Biochemist: Which surface of the target does this minibinder cover? The target is sulfur reduction protein DsrE: MNGPAERHVLLHATQGPEDIARAVAALATLGESLPDARISVIVNGKALAGVRKDAEPIDPASRTQVFACELGMSRNGITADDLQEGLGTVPSAVVALAAGQLDGAAYIRI

The starting binder is: NKHYSKKRIIRAFRNVIEAMPAGDDELVDIYKVVTGKEPEDDMLVKAQLIRLLEESAEETKRKLKDKFLN

Here is the predicted structure of the unmutated complex.
Amino acid sequence: MNGPAERHVLLHATQGPEDIARAVAALATLGESLPDARISVIVNGKALAGVRKDAEPIDPASRTQVFACELGMSRNGITADDLQEGLGTVPSAVVALAAGQLDGAAYIRI
Amino acid sequence: NKHYSKKRIIRAFRNVIEAMPAGDDELVDIYKVVTGKEPEDDMLVKAQLIRLLEESAEETKRKLKDKFLN
């Protein structure tokens, strides 16, 4: 433990659905190196196609650490029923990523 | 009420904006907040936001903070 504050790492998947798998792989690697860190994948933009149930399945072990942008879902017609089981959401990916950085999270572009 | 330096706010938003696809609807939303206008071409919004972050950082920082970080 490196002091009282929890480390937070934000992995940003945004250019295409394939970025989610790359982010999940990075999440697994970072989790081994930083076992006390909270690591989150934030998905927006063109990567949102990959959160749908009919897309390639996201590794079930990592799904609770993957968050889809609600604004992006709404604009792309992705409902809660379309979302793969176990994923989280954030109201706005931009806000989550910007505010997270300002609160001390590391930001990693995937 | 949190207070962040201008440089930290600009960097945080720039990192996100630079990563995103051009024309993304969330970028259009940011553009409307910063400029008060509808974009003429959604595909140019990313480049225009980067320019605004470089040229008018203080006002841009205020609008981003007021809309998104309060």
């Amino acid at each position: 433990m490196n002091g009282p504050a929890e480390r937070h790492v934000l992995l940003h998947a945004t250019q295409g659905p394939e970025d989610i798998a790359r982010a999940v792989a990075a999440l697994a690697t970072l989790g081994e190196s930083l076992p006390d860190a909270r690591i989150s994948v934030i998905v927006n933009g063109k990567a949102l196609a990959g959160v749908r149930k009919d897309a390639e399945p996201i590794d079930p072990a990592s799904r609770t650490q993957v968050f889809a942008c609600e604004l992006g879902m709404s604009r792309n017609g992705i409902t809660a029923d379309d979302l793969q089981e176990g994923l989280g959401t954030v109201p706005s990916a931009v806000v989550a990523l910007a505010a997270g950085q300002l609160d001390g999270a590391a930001y990693i572009r995937i | 009420n949190k207070h962040y330096s201008k440089k930290r706010i600009i960097r945080a938003f720039r990192n996100v904006i630079e990563a995103m696809p051009a024309g993304d609807d969330e970028l259009v939303d940011i553009y409307k907040v910063v400029t008060g206008k509808e974009p003429e071409d959604d595909m140019l919004v990313k480049a225009q936001l980067i320019r605004l972050l470089e040229e008018s950082a203080e006002e841009t920082k205020r609008k981003l903070k007021d809309k998104f970080l309060n």

Structural biologist: It covers a largely hydrophobic helix and the more polar loops and strands nearby. Every structure here, and every gain, loss or tie, is computed rather than measured.

Biochemist: The starting design is our template. Binder Glu26 hydrogen-bonds to target Asn44 and touches Val94. Is p.Glu26Arg predicted to bind more strongly?

Structural biologist: No, far more weakly. No reliable pose emerges, so I can only infer that this site resists a longer, positive side chain.

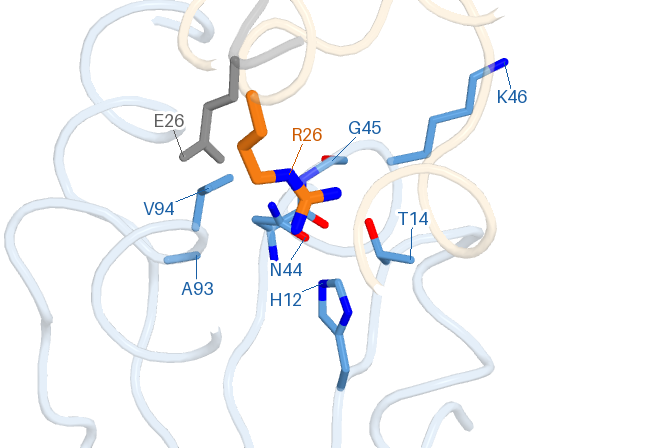
Binder p.Glu26Arg overlaid on the earlier pose near target Asn44 and Val94, with the old side chain gray, the new orange and target residues blue. These views use one predicted model apiece and draw its polar contacts as dashes; only those that persist from model to model count as bonds in the text.

Biochemist: Binder Ile17, in helix 1, has no stable target contact. Is p.Ile17Leu an upgrade or a downgrade?

Structural biologist: A large predicted upgrade, and it becomes the template. Leucine only grazes target Val94, but binder Glu26 and Asp29 now reach target Leu71. The benefit may be indirect, through how the helices settle.

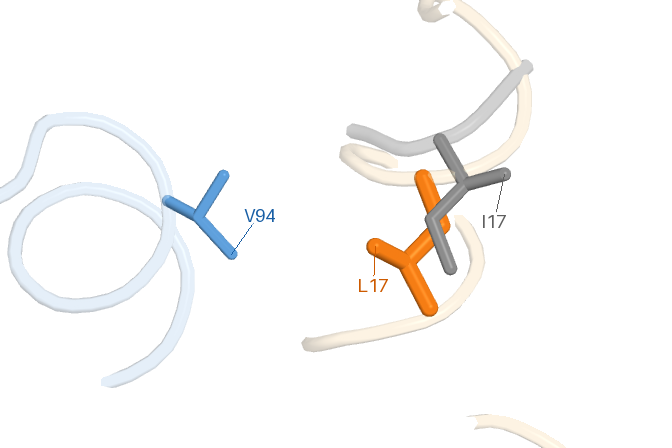
Binder p.Ile17Leu near target Val94.

Biochemist: Binder Phe68, in helix 4, rests against target Leu71, Pro91, Ser92 and Val95. Would p.Phe68Ala be expected to raise or lower binding?

Structural biologist: Lower it, most likely. Alanine keeps only Val95, and binder Glu26 and Asp29 lose target Leu71. A methyl group probably covers too little of this patch.

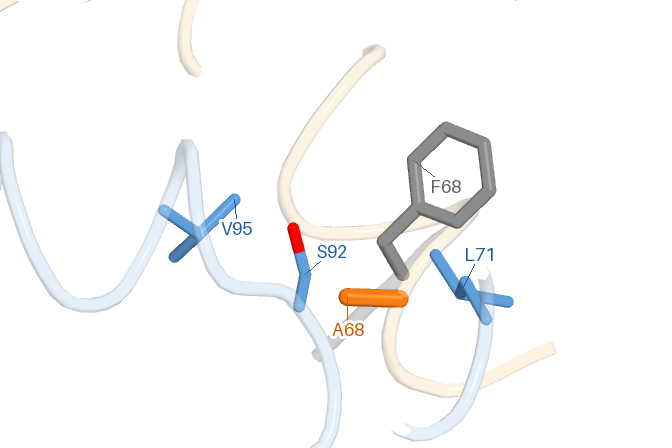
Binder p.Phe68Ala near target Leu71, Ser92 and Val95, with the old binder overlaid on the new pose.

Biochemist: In helix 2, binder Glu26 now hydrogen-bonds to target Asn44 and Gly45, while binder Val28 grazes target Arg75. Would I regret ordering p.Glu26His with p.Val28Glu?

Structural biologist: Probably; predicted binding gets much worse. Histidine loses the Asn44 hydrogen bond. Glu28 forms a salt bridge to Arg75 as binder Asp25 loses its own, so that may be merely a swap.

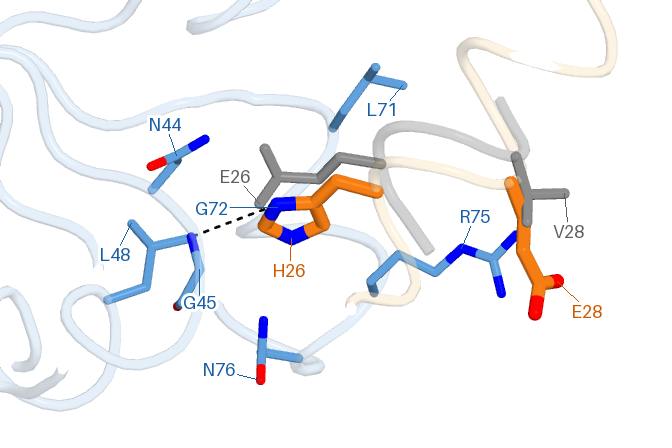
Binder p.Glu26His and p.Val28Glu near target Asn44, Gly45 and Arg75.

Biochemist: Binder Glu18 has a backbone hydrogen bond to target Arg109, and binder Phe68 covers the patch around target Pro91. Assume p.Glu18Asp and p.Phe68Val are introduced. Is binding predicted to drop?

Structural biologist: Yes, it is. Aspartate hardly reaches Arg109, and valine keeps only target Pro91 and Ser92. Either loss could matter.

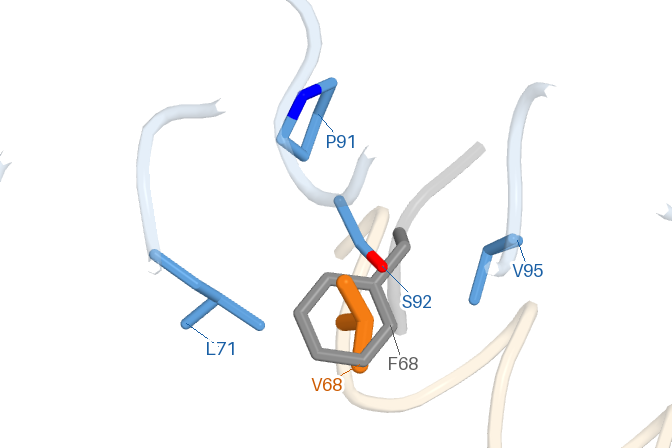
Binder p.Phe68Val near target Leu71, Pro91, Ser92 and Val95.

Biochemist: Binder Phe13 lies against target Val94 and Ala98. Is p.Phe13Trp, with p.Phe68His at the Pro91 patch, predicted to bind more strongly?

Structural biologist: No, much more weakly. Tryptophan keeps both contacts, while histidine holds none steadily. Its polar ring may suit that patch poorly, though this step doesn't separate the substitutions.

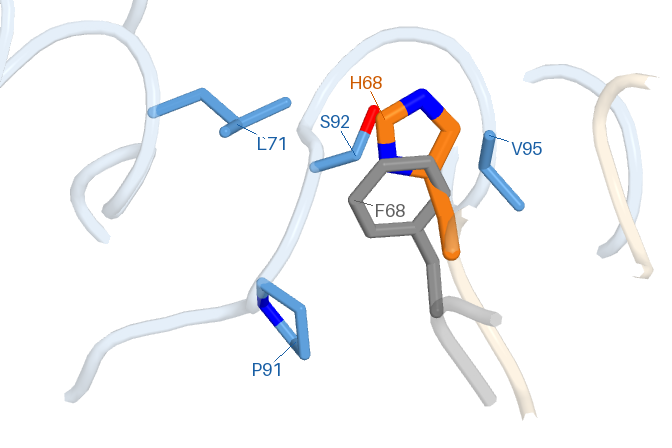
Binder p.Phe68His near target Leu71, Pro91, Ser92 and Val95.

Biochemist: What about p.Val28Glu, beside target Arg75, with p.Phe68Val at that patch: upgrade or downgrade?

Structural biologist: A large predicted downgrade. Glu28 bridges to Arg75, but valine loses target Leu71, and binder Leu64 loses target Val95. The added charge pair apparently cannot rescue this combination.

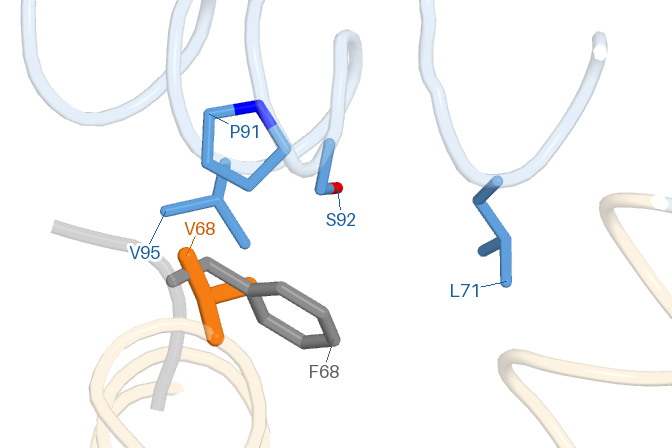
Binder p.Phe68Val beside target Leu71, Pro91, Ser92 and Val95.

Biochemist: Would p.Phe68Val alone, removing the ring from that patch, raise or lower predicted binding?

Structural biologist: Lower it sharply. Valine touches just target Ser92 and Val95, probably lacking the reach to cover more. The contacts don't explain why it fares worse than alanine.

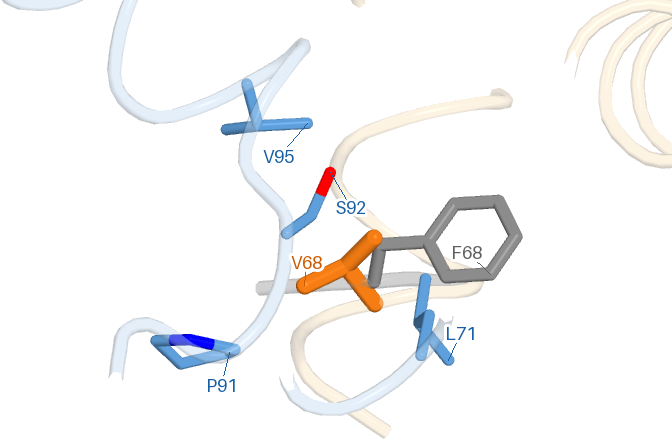
Binder p.Phe68Val near target Leu71, Pro91, Ser92 and Val95, with the old binder overlaid on the new pose.

Biochemist: Binder Arg8 hydrogen-bonds to target Leu102's backbone, and binder Phe13 meets target Val94 and Ala98. Would I regret p.Arg8Phe with p.Phe13Ile?

Structural biologist: Probably; modelled binding gets worse. Phe8 touches Leu102 without the hydrogen bond, and Ile13 only brushes Ala98. Thinner packing along helix 1 may be responsible.

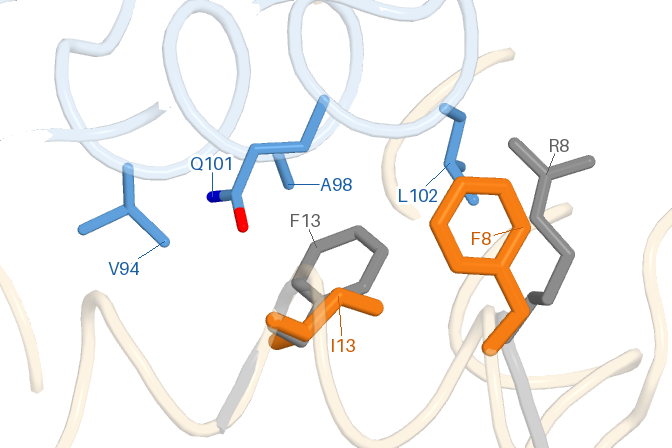
Binder p.Arg8Phe and p.Phe13Ile near target Val94, Ala98 and Leu102.

Biochemist: Binder Ala19 contacts target Gln15 and Arg109, and binder Glu26 bonds to target Asn44 and Gly45. With p.Ala19Ser and p.Glu26Phe, is binding predicted to drop?

Structural biologist: Yes, steeply, with no dependable pose. Phenylalanine cannot reproduce glutamate's side-chain hydrogen bonds, a plausible cause, although serine may contribute.

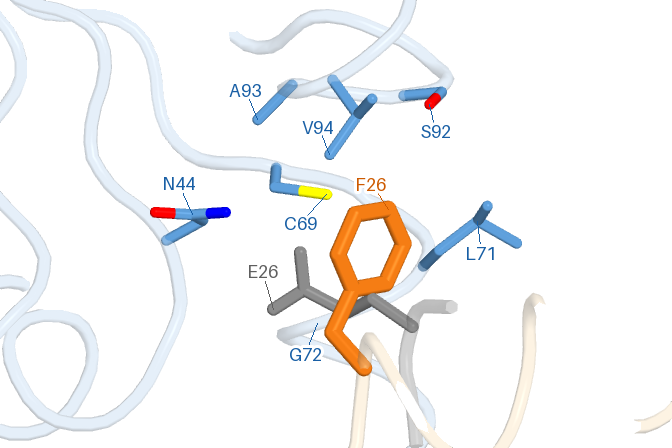
Binder p.Glu26Phe near target Asn44, Leu71 and Val94.

Biochemist: Binder Asn15 hydrogen-bonds to target Gln101 and Tyr107, and binder Glu18 to target Arg109. Is p.Asn15Tyr with p.Glu18Lys predicted to bind more strongly?

Structural biologist: No, it appears comparable, so the template stays. Tyrosine leans on Tyr107 and lysine skims Arg109. Those hydrogen bonds may be dispensable, or aromatic packing may compensate.

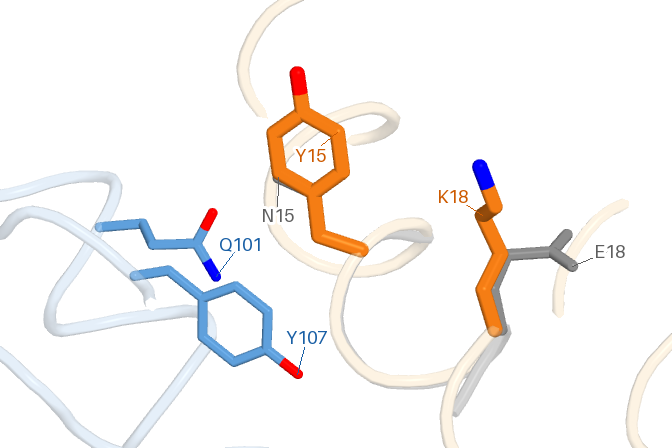
Binder p.Asn15Tyr and p.Glu18Lys with target Gln101 and Tyr107.

Biochemist: Binder Leu64, in helix 4, sits against target Val95. Is p.Leu64Phe an upgrade or a downgrade?

Structural biologist: A large computed downgrade. The ring finds no lasting target contact, and binder helix 2 loses contacts with target Leu71 and Arg75. Its bulk may disturb how the binder sits.

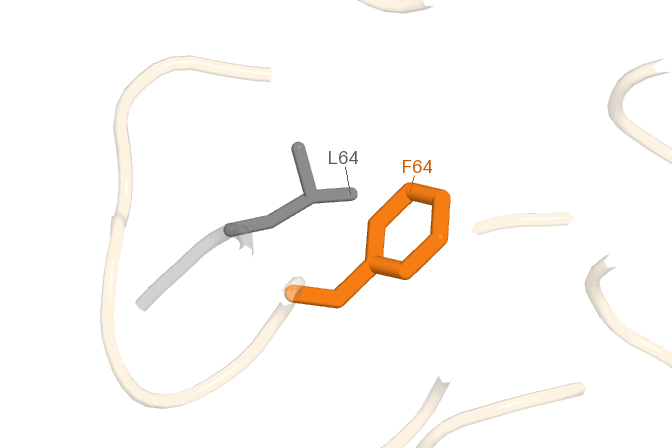
Binder p.Leu64Phe, with the old binder overlaid on the new pose and no target residue close enough to draw.

Biochemist: Binder Glu26 bonds to target Asn44, and binder Asp29 pairs with target Arg75. Should p.Glu26Gln with p.Asp29Gln raise or lower binding?

Structural biologist: The prediction is far lower, without a trustworthy pose. Glutamine can still hydrogen-bond, which suggests that negative charge matters at one or both positions.

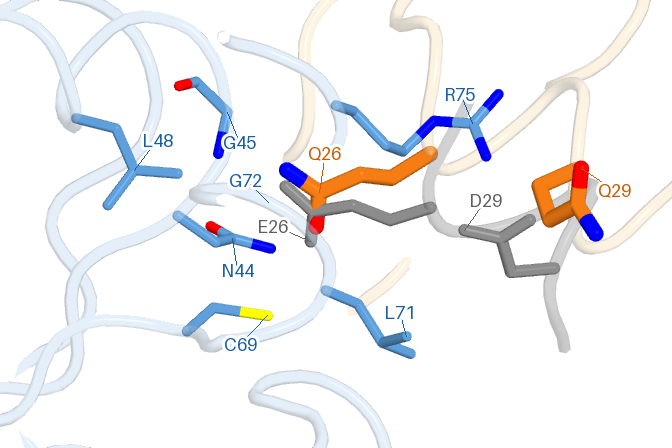
Binder p.Glu26Gln and p.Asp29Gln near target Asn44, Leu71 and Arg75.

Biochemist: Binder Ala19 meets target Gln15 and Arg109, and binder Phe68 the Pro91 patch. Would I regret p.Ala19Gly with p.Phe68Trp?

Structural biologist: Not really; predicted binding is about level, and the template stays. Glycine makes only glancing contacts, while tryptophan covers target Leu71, Pro91 and Ser92. Another large hydrophobic ring seems acceptable.

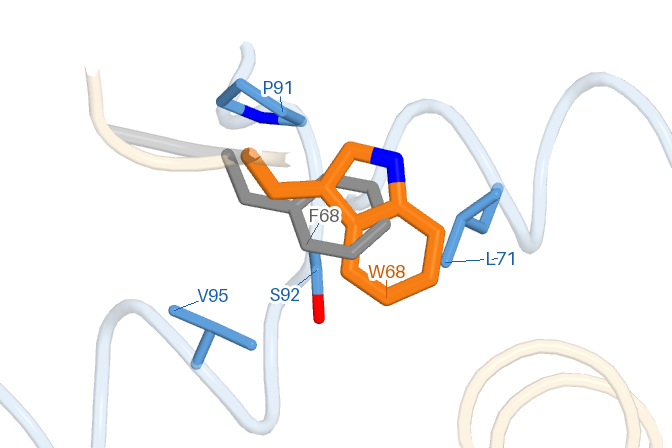
Binder p.Phe68Trp near target Leu71, Pro91, Ser92 and Val95.

Biochemist: Assume p.Glu26Ala removes the side chain that meets target Asn44, Gly45, Leu71 and Gly72. Is binding predicted to drop?

Structural biologist: Yes, greatly. Alanine merely brushes target Arg75. Since simple trimming is so costly, glutamate's own interactions probably matter.

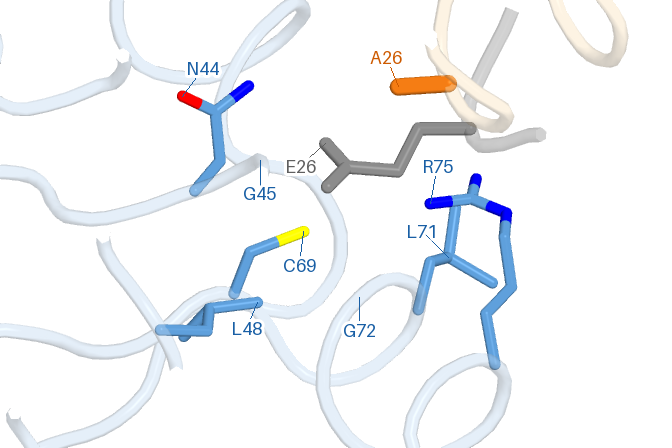
Binder p.Glu26Ala near target Asn44, Gly45, Leu71 and Arg75.

Biochemist: Binder Lys61, in helix 4, touches target Leu102, and binder Glu18 bonds to target Arg109. Is p.Glu18Asp with p.Lys61Tyr predicted to bind more strongly?

Structural biologist: Yes, and both enter the template. Tyrosine spans target Ala99 and Leu102, while aspartate hardly reaches Arg109. Broader hydrophobic coverage is a plausible reason, but neither substitution is tested alone.

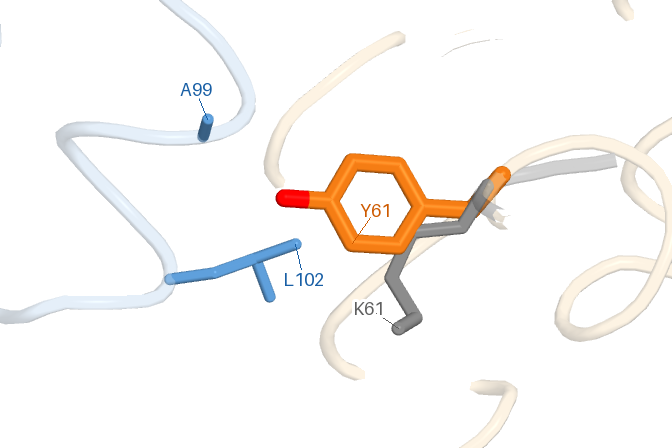
Binder p.Lys61Tyr near target Ala99 and Leu102.

Biochemist: Binder Arg8 now both lies against and hydrogen-bonds to target Leu102. Is p.Arg8Ala an upgrade or a downgrade?

Structural biologist: Neither; a predicted sideways move, not carried forward. Alanine scarcely touches Leu102, so arginine looks dispensable. That hints that the earlier paired loss comes from p.Phe13Ile, though Phe8 could carry its own cost.

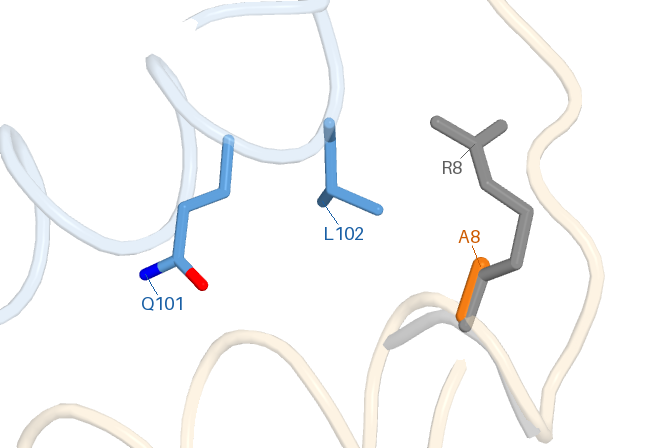
Binder p.Arg8Ala near target Gln101 and Leu102.

Biochemist: Binder Tyr4, in a loop, touches target Leu102 and hydrogen-bonds to Asp103. Would p.Tyr4Phe, with p.Phe68Ile at the Pro91 patch, raise or lower expected binding?

Structural biologist: Neither, most likely, so the template stays. Phe4 keeps Leu102, and Ile68 meets target Pro91 and Val95. Binder Ile30 and Leu69 gain contacts on that patch, perhaps compensating for the missing ring.

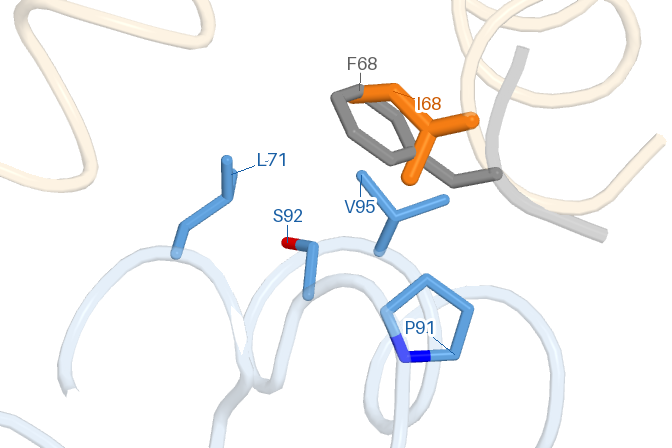
Binder p.Phe68Ile near target Leu71, Pro91, Ser92 and Val95.

Biochemist: Binder Leu64 still touches target Val95. Would I regret ordering p.Leu64Tyr?

Structural biologist: Probably; predicted binding gets worse. Tyrosine keeps Val95, so the contacts don't explain it. As with phenylalanine, a flat ring may fit less well than leucine.

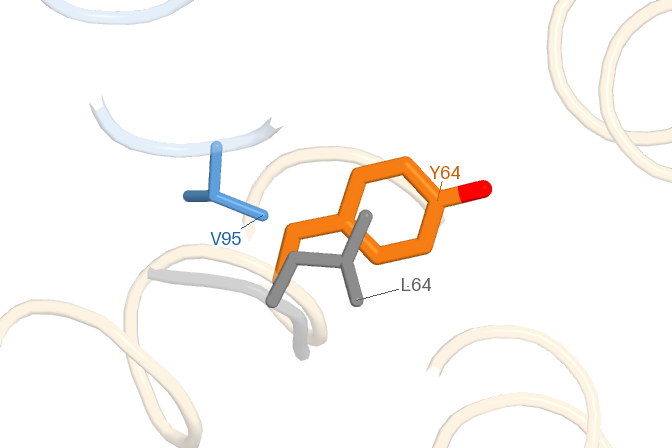
Binder p.Leu64Tyr near target Val95.

Biochemist: Which design comes out best?

Structural biologist: The one carrying p.Ile17Leu, p.Glu18Asp and p.Lys61Tyr, predicted to bind far better than the start, with a confidently modelled interface: NKHYSKKRIIRAFRNVLDAMPAGDDELVDIYKVVTGKEPEDDMLVKAQLIRLLEESAEETYRKLKDKFLN

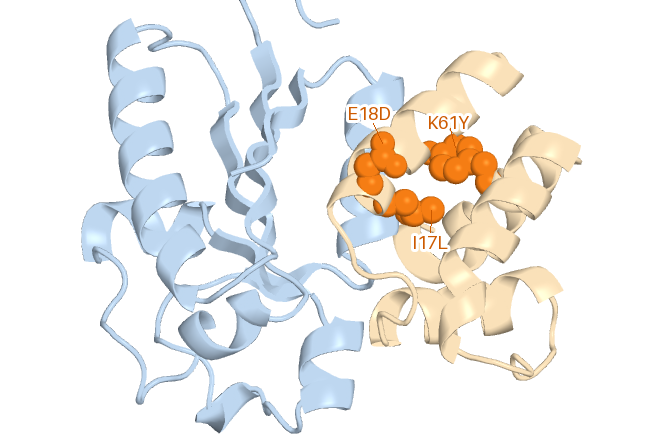
The final complex, with the target pale blue, the binder pale orange and side chains that differ from the start as orange spheres.

Biochemist: So what does this target want from a binder?

Structural biologist: Above all, the predictions favor glutamate at binder position 26; every variant replacing it fares far worse. In the final model it hydrogen-bonds to target Asn44, Ser92 and the backbone of Ala93 and Val94, while binder Asp25 and Asp29 pair with target Arg75.

They also favor hydrophobic cover from target Pro91 to Leu102, supplied by binder Phe13, Tyr61, Leu64 and Phe68, with Leu17 apparently helping indirectly. In paired substitutions, tryptophan or isoleucine is tolerated at binder position 68, and positions 4, 15, 18 and 19 show some latitude; position 8 accepts alanine alone. The predictions argue against alanine, valine and probably histidine at 68, aromatic rings at 64, and giving up the carboxylate at 26.